# Tuning a minibinder against DegA, one mutant at a time

The target was the HTH-type transcriptional regulator DegA from Lactobacillaceae, possibly a single domain of it: MSRRGVDGFIIASSVISNESINATLKAKSHPFIVLDQKKADGISDAVLTDDFSGGAQAAQHLKDLGHQKIAIVMPTNAPENVCGRLAGVRSVYEEKQIEIIDAQLSKIGGREAVAKILATDVTGIFAVNDEIALGIYLGLAEAGKQIPEDYNVIGYDNIDICEYMVPKLTTIAQPIFELGQTTANMLLERIETPDKNWEEKTLPVHLVKRFSTAHLI

The starting design was a 69-residue minibinder: DDDDDDELEVIPALSPNLSLNVEQLKEAMVEEIVKKLNKKTGGAGPISVHLTEEETEDGLIIELHIKRD

Predicted complex (target, then binder):
Amino acid sequence: MSRRGVDGFIIASSVISNESINATLKAKSHPFIVLDQKKADGISDAVLTDDFSGGAQAAQHLKDLGHQKIAIVMPTNAPENVCGRLAGVRSVYEEKQIEIIDAQLSKIGGREAVAKILATDVTGIFAVNDEIALGIYLGLAEAGKQIPEDYNVIGYDNIDICEYMVPKLTTIAQPIFELGQTTANMLLERIETPDKNWEEKTLPVHLVKRFSTAHLI
Amino acid sequence: DDDDDDELEVIPALSPNLSLNVEQLKEAMVEEIVKKLNKKTGGAGPISVHLTEEETEDGLIIELHIKRD
């Protein structure tokens, strides 16, 4: 039983090195797992989602609908998971077909990105998360643009509000319950067997088609 | 046009790279832990499981607490 009542830690950080976390927590016999960050490099347990596949699925969806030039809305110094989504887009579209539009990972970032989007010839927009997509919806409405008629929009995460956006948002769903279950199981195994080999699992993501994307006319 | 969004000001790292619903994630974790521990005890013992979270400048830390009362 822990003296502080803490049985384990779940750590979601893009900047703390796995070596530093491992050295601090392992030396104090604190079971831990790293969640949705970056590869474990063989020095911690980790659960990830497949960001490359997610980005590729988002891009492929827009490509299948006939979009020849798309924007991806993301920060310039993006975290590793978002960089993976861009790498997925690049596996589907050629570089000249991709406009990378700098935005903070926020609703405000998405809203401000619209001025830059309007200055391009893109017809499809991949927002790297649904928070950005929410901001893009507002910015497009302020500019008198219609979704999906003027711009297709696809997000990432499948947060609750996607079903209430007008139109309902096409997005890439992260498997949040499976992620929680897997994280919990792996952490419990680490608690019970502290010296077992490090384990890393990557969970799949899936396209959820709604009404923010449609064939080009 | 004024924004109604008062959470505008800060904060780049508040939701570090998890755009997930943290509450749903925590619910899934607690549900699984309770289920696994109840199977070990035959579903008889009261086990309370809760997660507390701390946002840091470098990310989110979630602490797991298990009580066997």

The site had three parts. The binder's second strand paired with the target strand around G8–A12. Its second helix lay along the target helix spanning I176–E192, and the preceding binder loop reached toward target D36, P79 and D157.

All structures and binding changes described here were computed, not measured. Each mutant was compared with the parent, meaning the best design up to that point.

## 1. Q24→M/D58→G

The Q24→M/D58→G mutant was essentially unchanged in predicted binding. Binder M24 rested on target I176, as glutamine had. In a binder loop, G58 gave up the aspartate's contacts with target S13 and I16 but formed backbone hydrogen bonds with target S14, which may have compensated. The parent was kept.

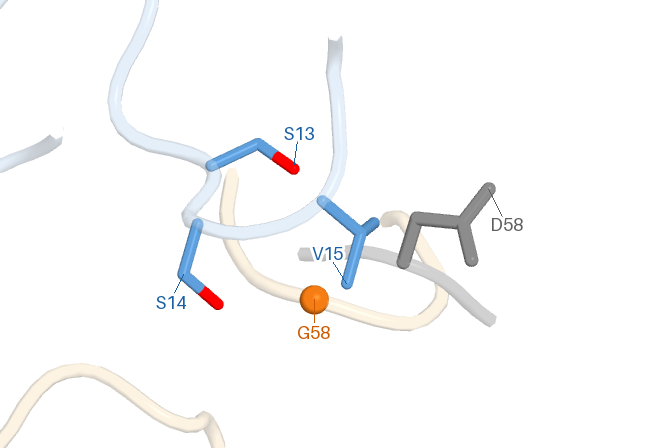
D58→G near target S13, S14 and V15, with the old binder laid onto the new pose, the old side chain gray, the new residue orange and target residues blue. Throughout, dashed lines are the polar contacts of just the one model drawn; the text counts only contacts that most of the models share.

## 2. L25→S/R68→F

L25→S/R68→F was predicted to impair binding severely. Binder L25 had lain against target L179 and G180. The mutant adopted a different pose, with S25 hydrogen-bonding to target D157 and F68 reaching target D7, L188 and I191, where arginine had made no lasting contact. Losing a hydrophobic anchor on the helix is a plausible cause, although either substitution could have moved the binder.

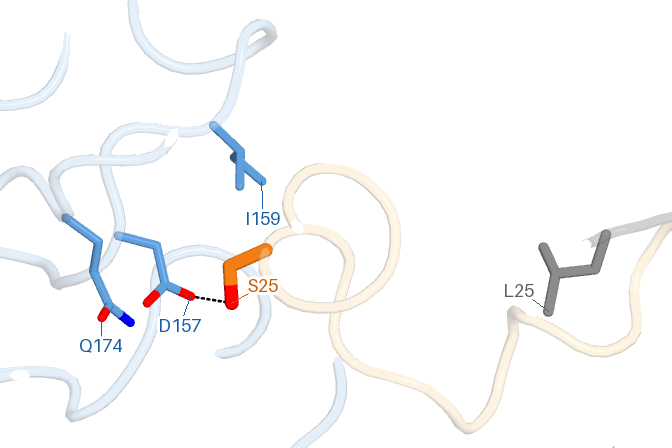
L25→S near target D157, I159 and Q174, with the old binder laid onto the new pose.

## 3. D1→Y/I62→S

The D1→Y/I62→S mutant was modelled to bind less tightly than the parent. Binder position 1 had no stable contact either way. On the binder strand, S62 kept the backbone hydrogen bond to target I10 but lost isoleucine's packing against it, and binder E63 lost contact with target V6. This suggested that strand pairing needed hydrophobic support from the side chains.

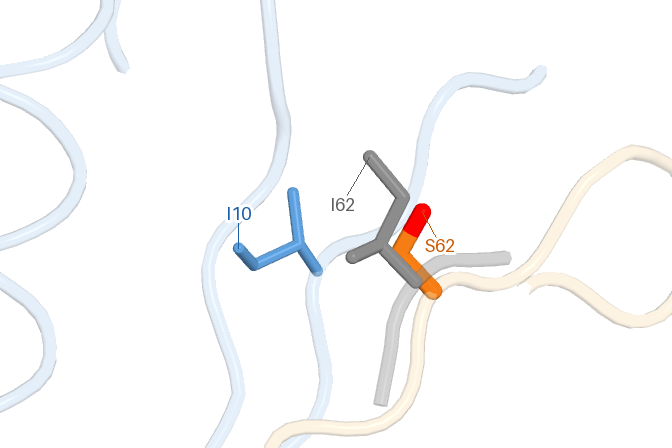
I62→S beside target I10.

## 4. M29→G/L64→R

For M29→G/L64→R, the prediction was a large loss in affinity, and no reliable pose emerged. Binder M29 had nestled among target I10, G180, T183 and A184, while binder L64 had touched target G8 and L187. Glycine removes a side chain and tends to destabilize helices, and arginine brings charge to a nonpolar surface. Either could have been responsible.

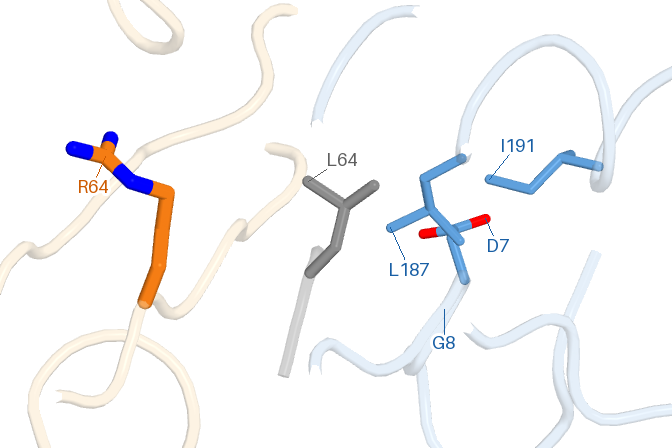
L64→R near target D7, G8, L187 and I191, with the mutant laid onto the parent's pose.

## 5. Q24→Y/H65→N

Q24→Y/H65→N left the binder's predicted grip about as it was. The pose shifted, and binder Y24 traded contact with target I176 for packing on D160 and F177 and a hydrogen bond to D160. Binder N65 only grazed the target, whereas histidine had packed on V6 and hydrogen-bonded to the G5 backbone. Gains and losses may have cancelled, and the parent stayed.

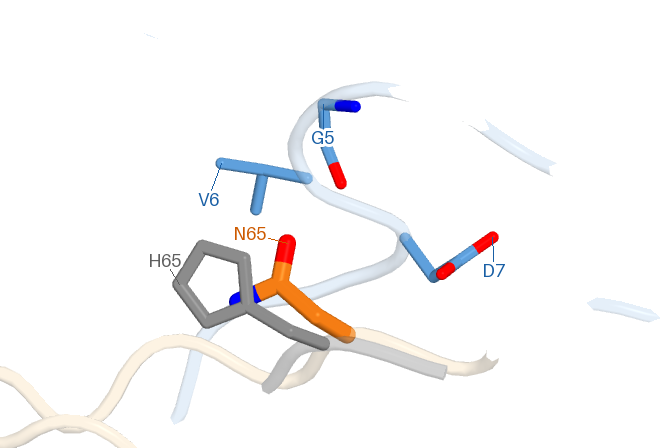
H65→N beside target G5, V6 and D7.

## 6. D1→Y/N21→M

In computed binding, the D1→Y/N21→M mutant matched the parent and did not replace it. Binder N21 had merely brushed the target, but methionine settled against target D157, I159 and I176. The pose shifted, and binder Q24 lost its contact with I176. Binder Y1 again made no stable contact, and its apparent harmlessness here pointed to I62→S as the liability in mutant 3.

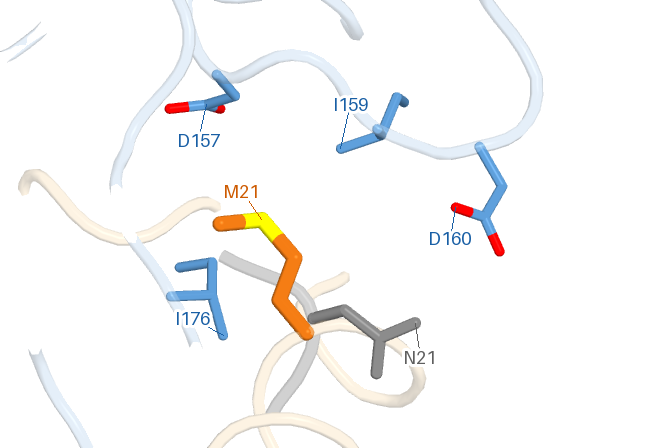
N21→M among target D157, I159, D160 and I176.

## 7. P16→H/I62→Y

P16→H/I62→Y probably impaired binding, according to the prediction. Binder P16 had lightly touched target A12 and P79, and histidine held no contact. Binder Y62 kept its pairing and packing with target I10 and also reached A12. Contacts appeared elsewhere, but binder Q24, D58 and E63 each lost one. The bulky ring may have fitted poorly, or the loop may have needed proline's rigidity.

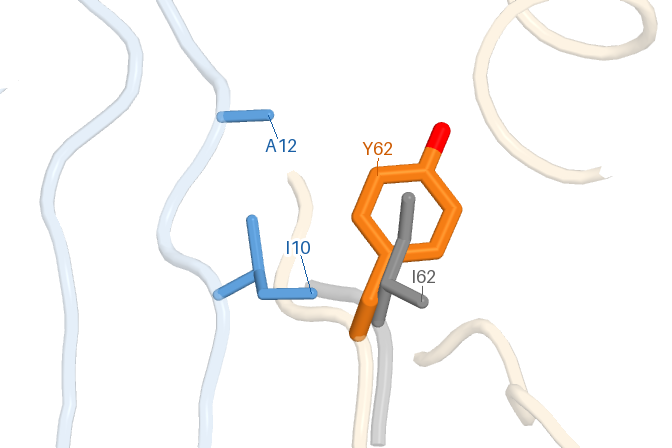
I62→Y beside target I10 and A12.

## 8. E7→D/N17→L

The E7→D/N17→L mutant was expected to bind about as tightly as the parent, which was retained. Binder position 7 had no lasting target contact with either acid. In the binder loop, L17 packed on target A12 and Q37, whereas asparagine had touched P79. The added hydrophobicity apparently just exchanged one contact surface for another.

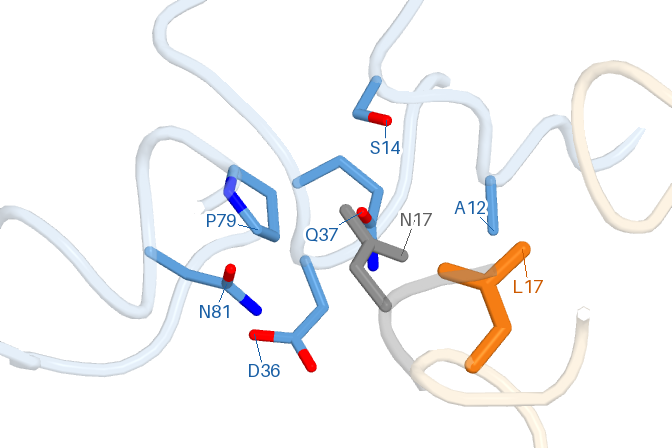
N17→L near target A12, S14, D36, Q37, P79 and N81.

## 9. D3→Y/E63→H

For D3→Y/E63→H, the modelling indicated no real difference in affinity. Binder position 3 remained without stable contacts. Binder E63 had packed on target V6 and F9, while histidine only skimmed G8 and F9 in a shifted pose. That packing therefore seemed dispensable, and the parent stood.

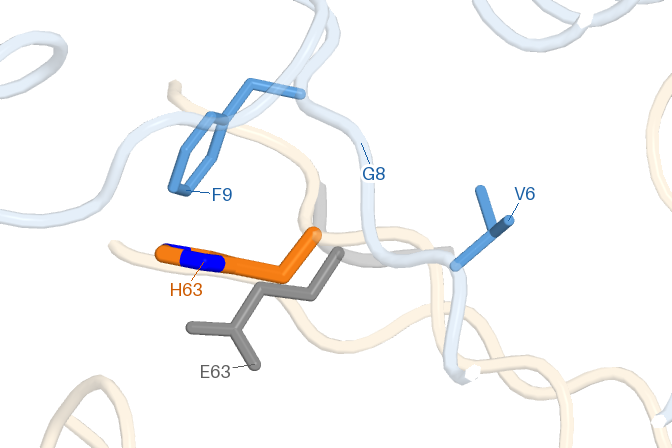
E63→H beside target V6, G8 and F9.

## 10. A28→I/L60→F

A28→I/L60→F tightened the binder's predicted grip. Binder I28 kept alanine's contacts with target F177 and G180 and extended to I176, plausibly covering more of the target's hydrophobic helix face. Binder F60 paired with and packed on target A12, as leucine had. Binder E32 and T56 gained hydrogen bonds to target Q181 and S13, respectively, while binder D58 lost its bond to S13. Neither substitution was tested alone, and both passed into the new parent.

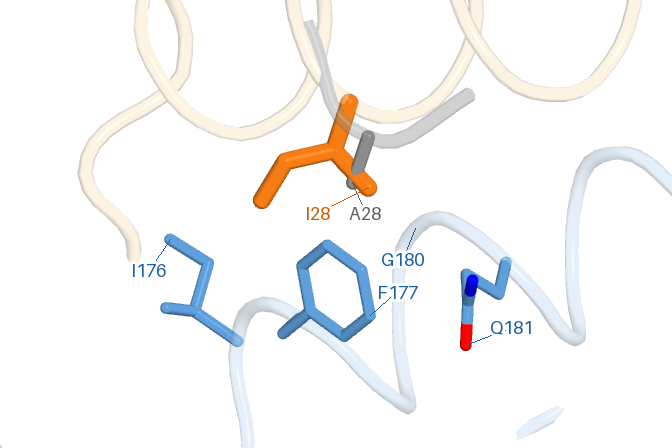
A28→I among target I176, F177, G180 and Q181.

## 11. L8→I/Q24→K

Predicted binding was unchanged in the L8→I/Q24→K mutant, so neither substitution was kept. Binder position 8 had no stable target contact before or after. Binder K24 leaned on target I176, as glutamine had. With methionine and tyrosine also tolerated there, position 24 appeared permissive.

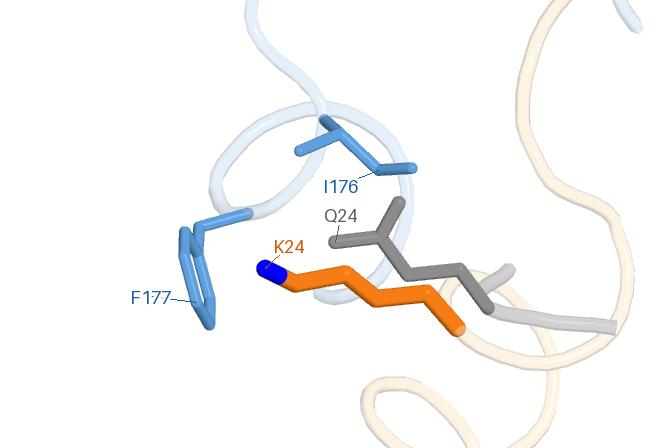
Q24→K beside target I176 and F177.

## 12. L14→S/L64→F

L14→S/L64→F was computed to weaken binding. Binder L14 had packed on target P75 and P79, and serine lost both. Binder F64 still touched target L187 and reached I10, but lost its packing on G8 and its backbone hydrogen bond to D7. The ring may have crowded the paired strands, although the loop substitution could equally explain the decline.

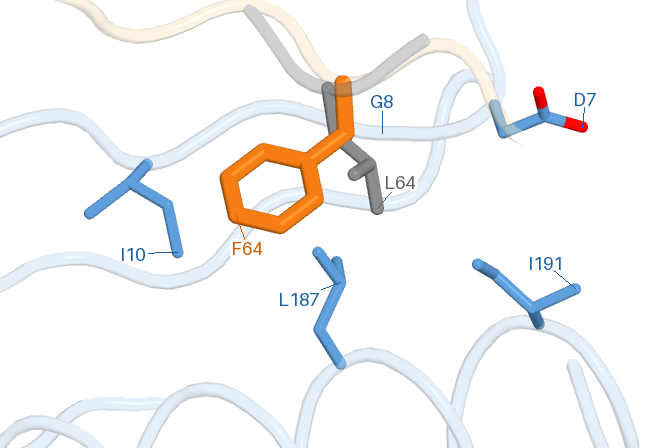
L64→F among target D7, G8, I10, L187 and I191.

## 13. L25→F/L64→V

The L25→F/L64→V mutant was predicted to bind more tightly than the parent. Binder L25 had touched target I176 and L179. Phenylalanine also reached target I10, L35, G180 and T183, apparently filling a nonpolar hollow between the target's sheet and helix. Binder V64 preserved leucine's backbone bonds to target D7 and G8 and its packing on G8 and L187, while binder L37 gained contact with target L188. The contacts suggested a role for F25, but the substitutions were not separated. Both were carried forward.

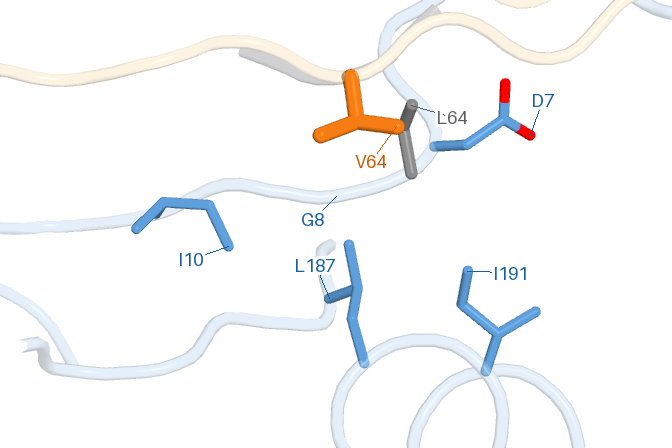
L64→V among target D7, G8, I10, L187 and I191.

## 14. E32→D/I62→V

For E32→D/I62→V, the forecast was a loss in affinity. Both substitutions shortened a side chain by one carbon. Binder D32 still touched target Q181 and A184 but no longer hydrogen-bonded to or packed on N185, presumably for lack of reach. Binder V62 retained its contacts with target I10, though perhaps less snugly, and binder D58 lost hold of target V15. The parent was kept.

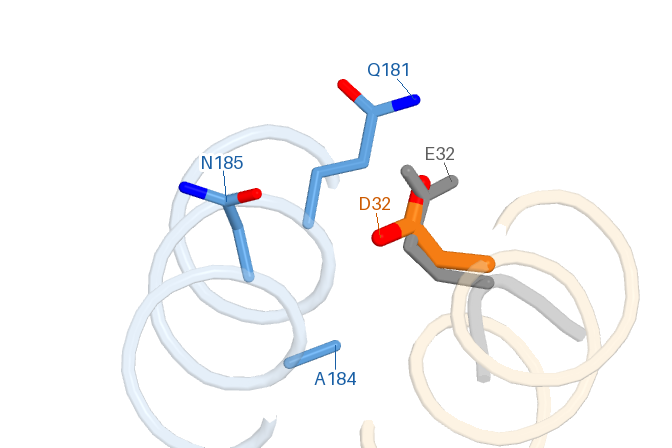
E32→D near target Q181, A184 and N185.

## 15. F25→Y/D58→Q

F25→Y/D58→Q loosened the binder's predicted grip. Binder Y25 hydrogen-bonded to target T183 but lost I176, and the pose shifted. Binder Q58 still touched target S14 and V15 but lacked the aspartate's side-chain hydrogen bonds to target S13–V15, and binder T56 also left S13. Either the cost of burying a hydroxyl or the weakened polar network could have contributed. The parent remained.

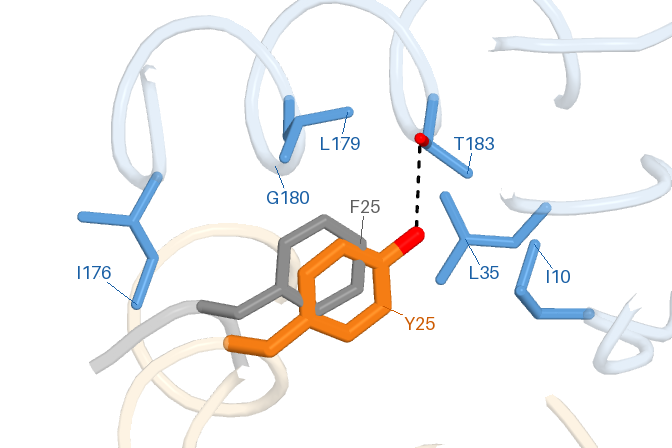
F25→Y among target I10, L35, I176, L179, G180 and T183.

## The resulting design

Mutant 13 was the best overall, carrying L25→F/A28→I/L60→F/L64→V. Its interface was modelled with confidence, and its predicted binding far exceeded that of the starting design.

Its sequence was: DDDDDDELEVIPALSPNLSLNVEQFKEIMVEEIVKKLNKKTGGAGPISVHLTEEETEDGFIIEVHIKRD

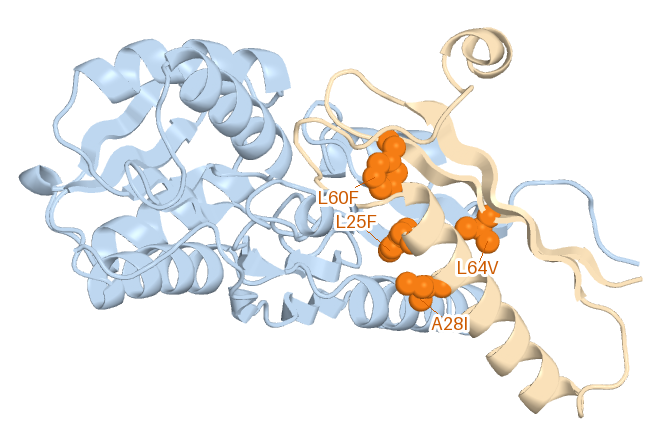
The final complex, with the target pale blue, the binder pale orange and side chains that differ from the start shown as orange spheres.

## What DegA wants from a binder

The predictions favored a hydrophobic helix face beside a well-paired strand, although the paired substitutions leave individual contributions uncertain. On the binder helix, they favored phenylalanine at 25 reaching target I10, L35 and L179, isoleucine at 28 over target I176 and F177, and retention of methionine at 29. On the binder strand, the preferred set was F60 against target A12, I62 against I10, and a compact aliphatic residue at 64 against G8 and L187.

Around this core, the best model kept polar contacts from binder E32 to target N185, K40 to E192, and T56 and D58 to the target loop beginning at S13. Binder position 24 accepted varied side chains, and substitutions near the N-terminus showed no benefit.

The predictions argued against mutants with a hydroxyl-bearing residue at binder position 25, glycine at 29, a shorter acid at 32, serine, tyrosine or valine at 62, or a charged or aromatic residue at 64.